Student: The target is a DUF3072 domain-containing protein from Bradyrhizobium: MKAMVTKYGGVAGRLDGPMTRAQALRLKSLAEEAYQPKQYAPNLSSGEAARRIDALKTEIALADSF
The starting minibinder is: SEEYMKRMRELFSILEYLLEELEGMGISESNKVYAFTKLMIRRALKSARELLEEGPEKVSEKEAKKSVERMEKVIKVAEEFKAQ

Tutor: The structures and binding effects here are model predictions, so experiments might show otherwise.

Student: The first trial is F36Y with R42M. For predicted binding, is that an upgrade or a downgrade?

Tutor: A large downgrade. Binder Tyr36 still touches target Leu62 and Ala63 and adds a hydrogen bond to the Leu62 backbone, while binder Met42 stays against target Tyr35. These contacts don't explain the drop, though losing arginine's charge near an acidic surface may. The starting design remains the parent.

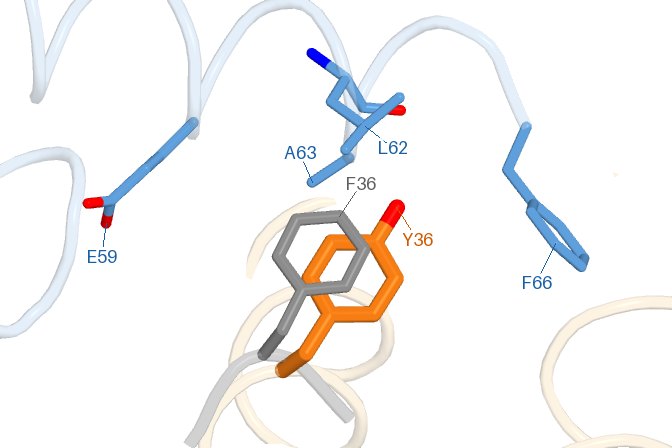
F36Y, with the old side chain gray, the new one orange, and target Glu59, Leu62, Ala63 and Phe66 blue. Only one of the repeated predictions is pictured each time, with dashes for its possible hydrogen bonds; the text counts only contacts that most of the models share.

Student: In the model, does R42P with R43Y tighten or loosen the complex?

Tutor: It loosens it greatly, so the parent stays. No reliable pose emerges. Binder Arg43 can no longer form its salt bridges to target Glu33 and Asp64, and proline probably disturbs the binder's second helix.

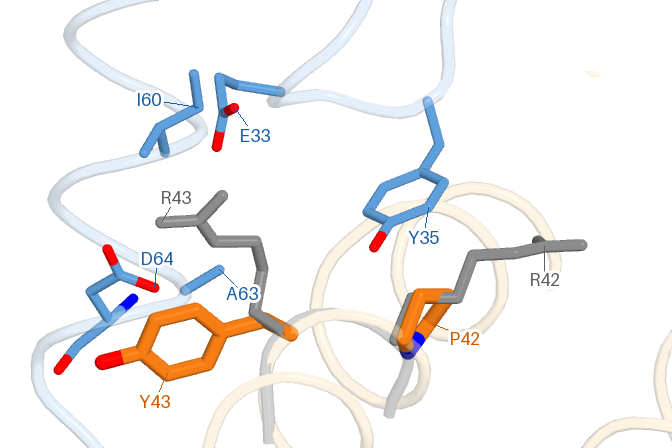
R42P and R43Y laid onto the parent's pose, with target Glu33, Tyr35 and Asp64.

Student: Is predicted binding worse or better with R43N and R70V?

Tutor: Far worse, and neither is kept. In the parent, both arginines pair with target Asp64. Short, neutral side chains cannot replace those salt bridges, which may be why the binder's placement becomes uncertain.

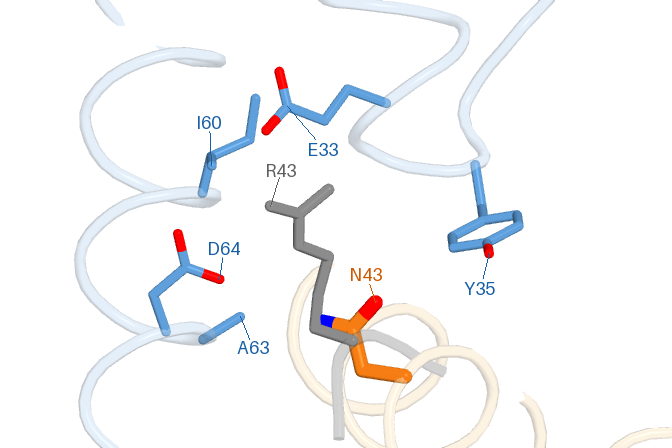
R43N beside target Glu33, Ile60 and Asp64.

Student: Does F36Q with R42Y improve computed binding?

Tutor: No, it is a large regression and is dropped. Binder Gln36 keeps target Leu62 but loses Ala63, suggesting that a polar amide suits this nonpolar patch poorly. Binder Tyr42 still meets target Tyr35 but lacks a charge, so either change could be responsible.

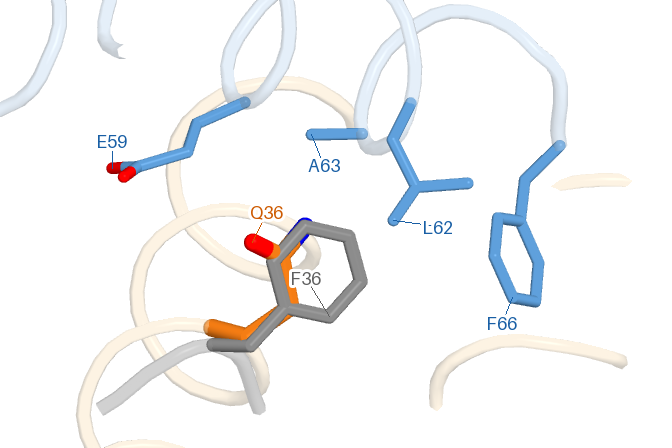
F36Q beside target Leu62 and Ala63.

Student: Does predicted binding rise after A35S and M40I?

Tutor: Yes, it rises, making this the parent. Binder Ile40 rests against target Ala63 and Phe66 as methionine does, and binder position 35 has no steady contact either way. A less flexible side chain at 40 might help, but the contacts don't settle the cause.

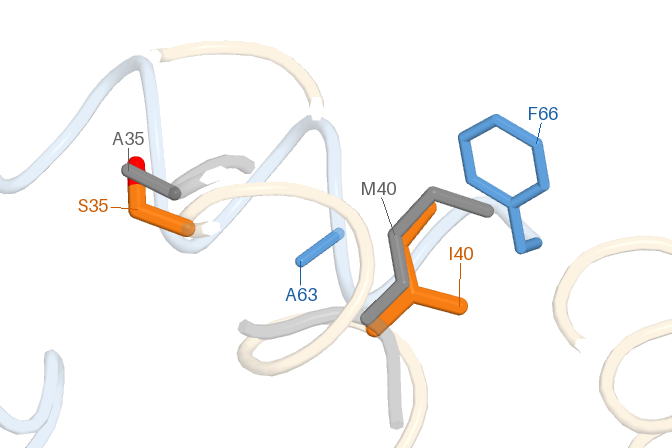
M40I and A35S with target Ala63 and Phe66.

Student: Is I40W with R43M a predicted upgrade or downgrade?

Tutor: A large downgrade, so the parent stands. The model finds no dependable arrangement. Tryptophan may crowd target Ala63 and Phe66, while methionine cannot replace arginine's salt bridges to target Glu33 and Asp64.

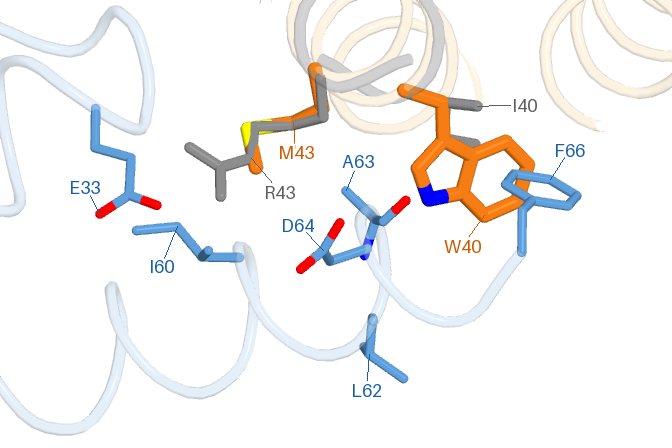
I40W and R43M with target Glu33, Ala63, Asp64 and Phe66.

Student: Do E29D and R70Q tighten or loosen the modelled complex?

Tutor: They loosen it and are set aside. Binder Gln70 keeps target Phe66 but loses the packing and salt bridge with target Asp64. That seems the likelier cause, since binder position 29 has no steady contact before or after.

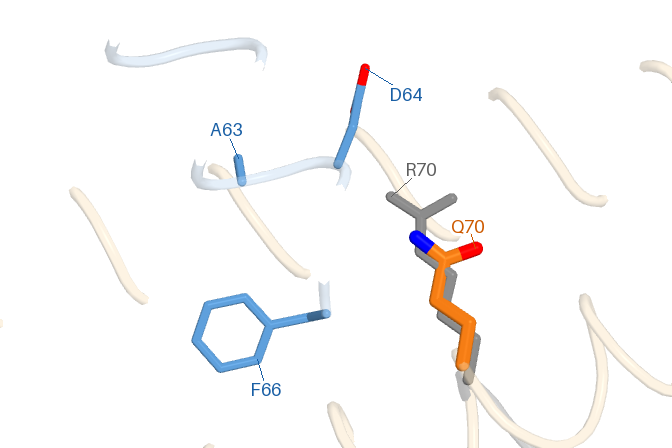
R70Q beside target Ala63, Asp64 and Phe66.

Student: Is expected binding worse or better with E29D and K58G?

Tutor: Neither; it is about the same, and the parent stays. Both positions lie in binder loops with no lasting hold on the target in either design.

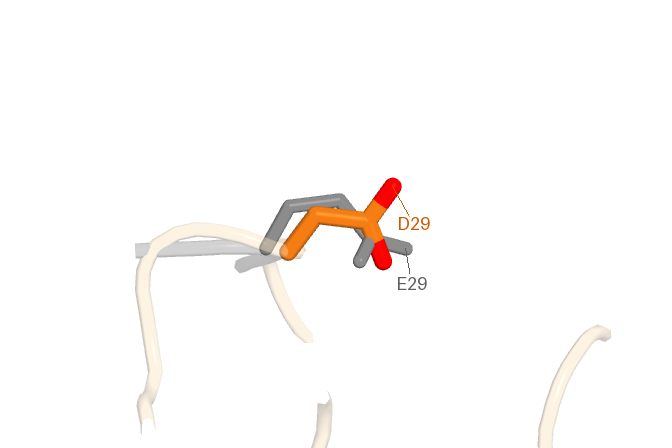
E29D, with no target residue close enough to draw.

Student: Do R42G and R43K represent a predicted improvement?

Tutor: No, a regression, and neither is kept. Binder Lys43 preserves the salt bridges to target Glu33 and Asp64, but binder Gly42 only grazes target Tyr35 and may weaken its own helix. Retaining the charge at 43 could explain why this loss is milder than the earlier ones there.

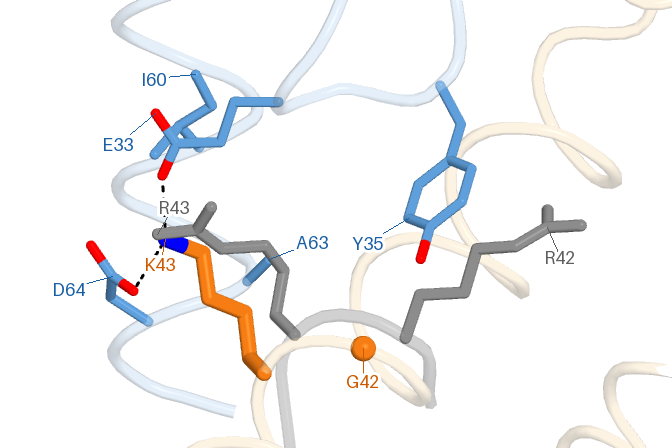
R42G and R43K with target Glu33, Tyr35 and Asp64.

Student: Does computed binding rise after L19K and E29D?

Tutor: Yes, it rises, and both join the parent. Binder Asp29 now meets target Pro37, and Lys19, in the binder's first helix, brushes target Tyr35. Binder Ser35 and Lys38 also settle against that tyrosine, with Ser35 hydrogen-bonding to its backbone. E29D brings no gain in its earlier pairings, so L19K or the combination may be what matters.

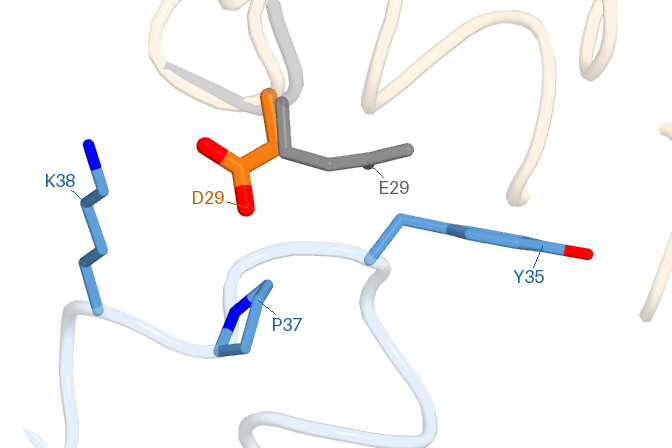
E29D with target Tyr35, Pro37 and Lys38, the old binder laid onto the new pose.

Student: Is S35R with R42Y an upgrade or a downgrade in the model?

Tutor: A large downgrade, leaving the parent in place. The parent's Arg42 now hydrogen-bonds to target Tyr35 and the backbone of Glu32 and Glu33, and pairs with Glu33's charge. Tyrosine retains only the packing against target Tyr35. Binder Arg35 gains a salt bridge to target Glu59 but gives up serine's hydrogen bond.

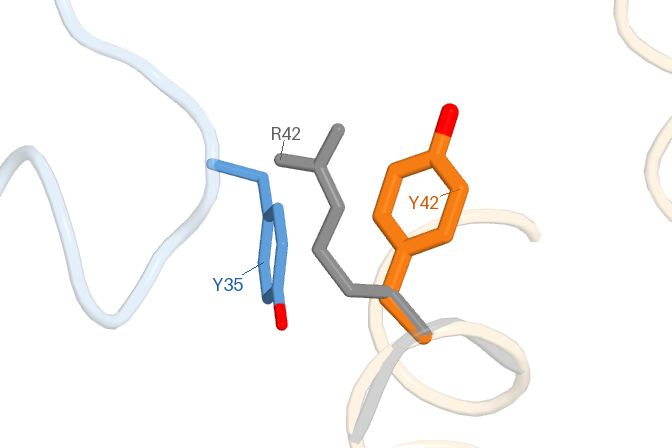
R42Y with target Tyr35, the old binder laid onto the new pose.

Student: Do S35Y and F36M tighten or loosen the predicted complex?

Tutor: Neither; it is about unchanged, so the parent stays. The binder's new Tyr35 hydrogen-bonds to target Gln36 instead of the target's Tyr35 backbone. Binder Met36 keeps target Leu62 and trades Ala63 for Glu59. The gains and losses plausibly balance.

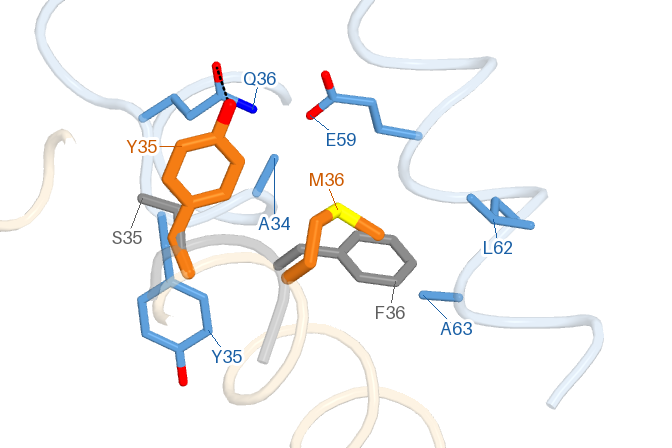
S35Y and F36M with target Tyr35, Gln36, Glu59 and Leu62.

Student: Is modelled binding worse or better with K19A and R70A?

Tutor: Far worse, and both are dropped. Binder Ala70, in the third helix, loses arginine's hydrogen bond to the target's Ala63 backbone and its contact with Asp64. Binder Ala19 loses only a light touch on target Tyr35, so position 70 looks more important, though this trial doesn't separate them.

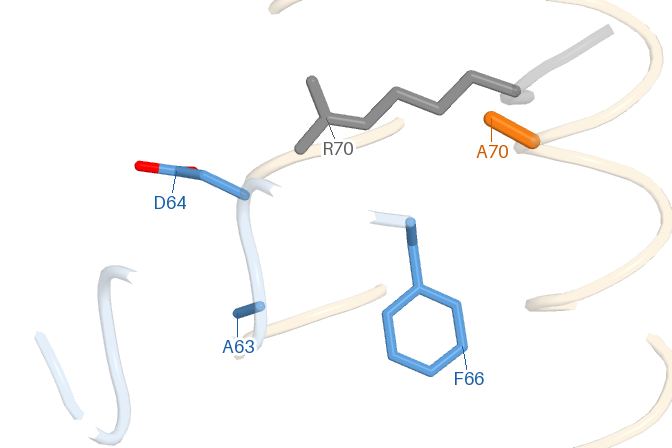
R70A beside target Ala63, Asp64 and Phe66.

Student: Does R42W with K73N improve predicted binding?

Tutor: No, it is a large regression, and the parent stands. Binder Trp42 lies against target Tyr35 without arginine's hydrogen bonds or salt bridge, suggesting that bulk is no substitute. Binder Asn73 keeps a hydrogen bond to the target's Phe66 backbone but loses lysine's packing there.

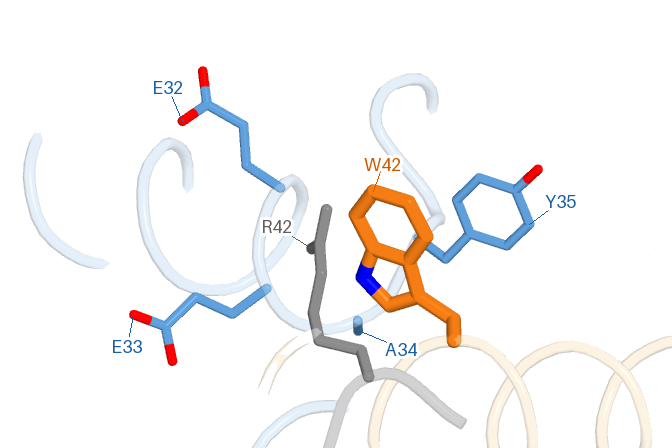
R42W beside target Glu32, Glu33 and Tyr35.

Student: Does expected binding rise after R42N and R43A?

Tutor: No, it falls steeply, so neither is kept. Binder Asn42 still hydrogen-bonds to target Tyr35, but binder Ala43 hardly reaches the target. Both positions lose their salt bridges, probably leaving target Glu33 and Asp64 poorly matched.

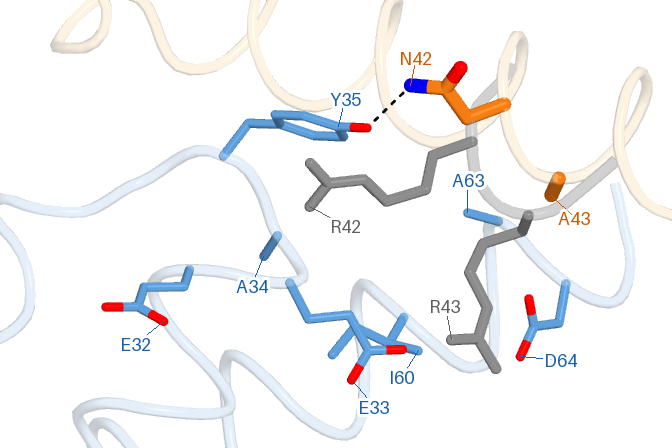
R42N and R43A with target Glu33, Tyr35 and Asp64.

Student: Is K38V with R42E a computed upgrade or downgrade?

Tutor: A large downgrade, and it is discarded. Both new side chains still touch target Tyr35, but binder Glu42 loses arginine's polar contacts and brings negative charge near target Glu32 and Glu33, which likely repel it.

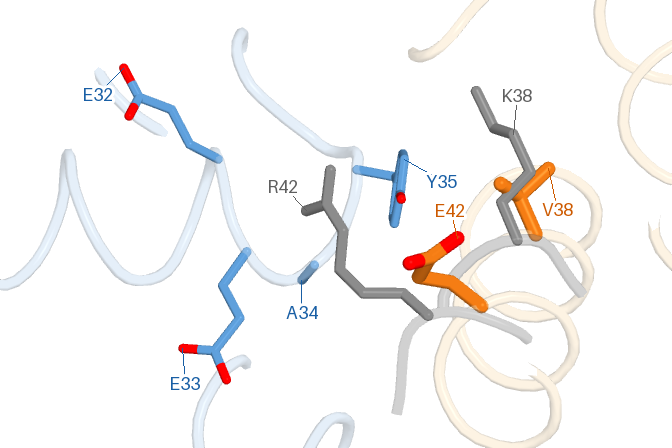
K38V and R42E with target Glu32, Glu33 and Tyr35.

Student: In the model, do S30D and K73R tighten or loosen the complex?

Tutor: They tighten it, giving a new parent. Where serine only skims target Lys38, binder Asp30 forms a salt bridge from its loop. Binder Arg73 keeps lysine's packing and backbone hydrogen bond with target Phe66. Either change could supply the gain.

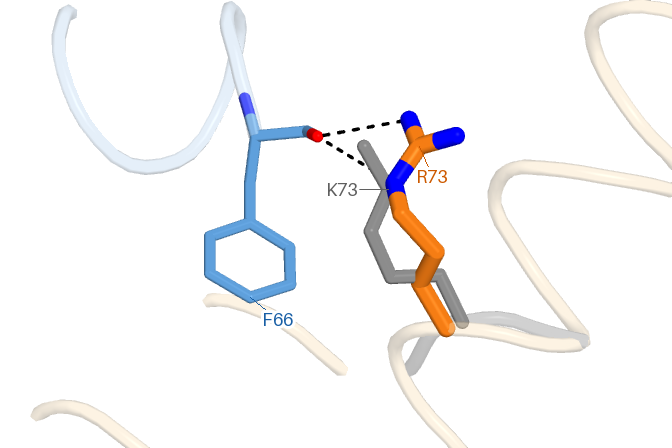
K73R beside target Phe66.

Student: Is predicted binding worse or better with D30S and I40L?

Tutor: Neither; it is about the same, and the parent stays. Binder Leu40 covers target Ala63 and Phe66 as isoleucine does, while the salt bridge to target Lys38 disappears. That hints that binder Arg73 matters more than Asp30, unless leucine offsets the loss.

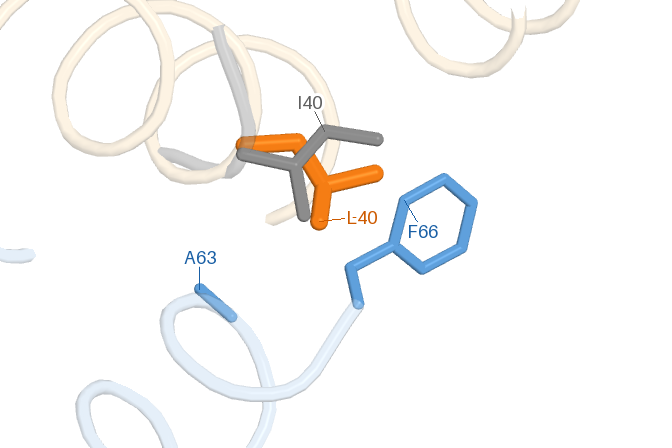
I40L beside target Ala63 and Phe66.

Student: Which design is best overall?

Tutor: The one carrying L19K, E29D, S30D, A35S, M40I and K73R. Its interface is confidently modelled, and it is predicted to bind far better than the start: SEEYMKRMRELFSILEYLKEELEGMGISDDNKVYSFTKLIIRRALKSARELLEEGPEKVSEKEAKKSVERMERVIKVAEEFKAQ

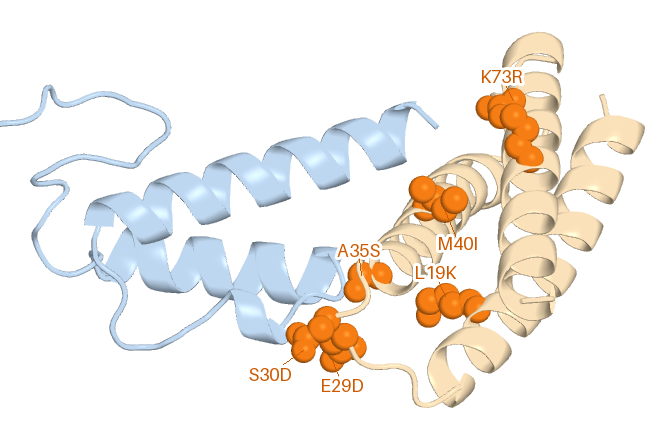
The final complex, with the target pale blue, the binder pale orange, and side chains that differ from the start as orange spheres.

Student: What does this target want from a binder?

Tutor: The predictions favor long, positive side chains facing target Glu33 and Asp64 and the nearby backbone, supplied by binder Arg42, Arg43 and Arg70. Every trial replacing one fares worse, though always alongside another change.

They also favor nonpolar binder residues: Phe36, Leu39 and isoleucine or leucine at 40 around target Ala63, and Val74 and Val77 joining Arg73 against target Phe66. At the edge, binder Ser35 offers a hydrogen bond to the target's Tyr35 backbone, while binder Asp29 and Asp30 meet target Pro37 and Lys38, though their individual value is uncertain.

The predictions argue against neutral or acidic replacements for the central arginines, even aromatic ones, and more tentatively against glutamine at binder position 36, tryptophan at 40, and proline or glycine within the second helix.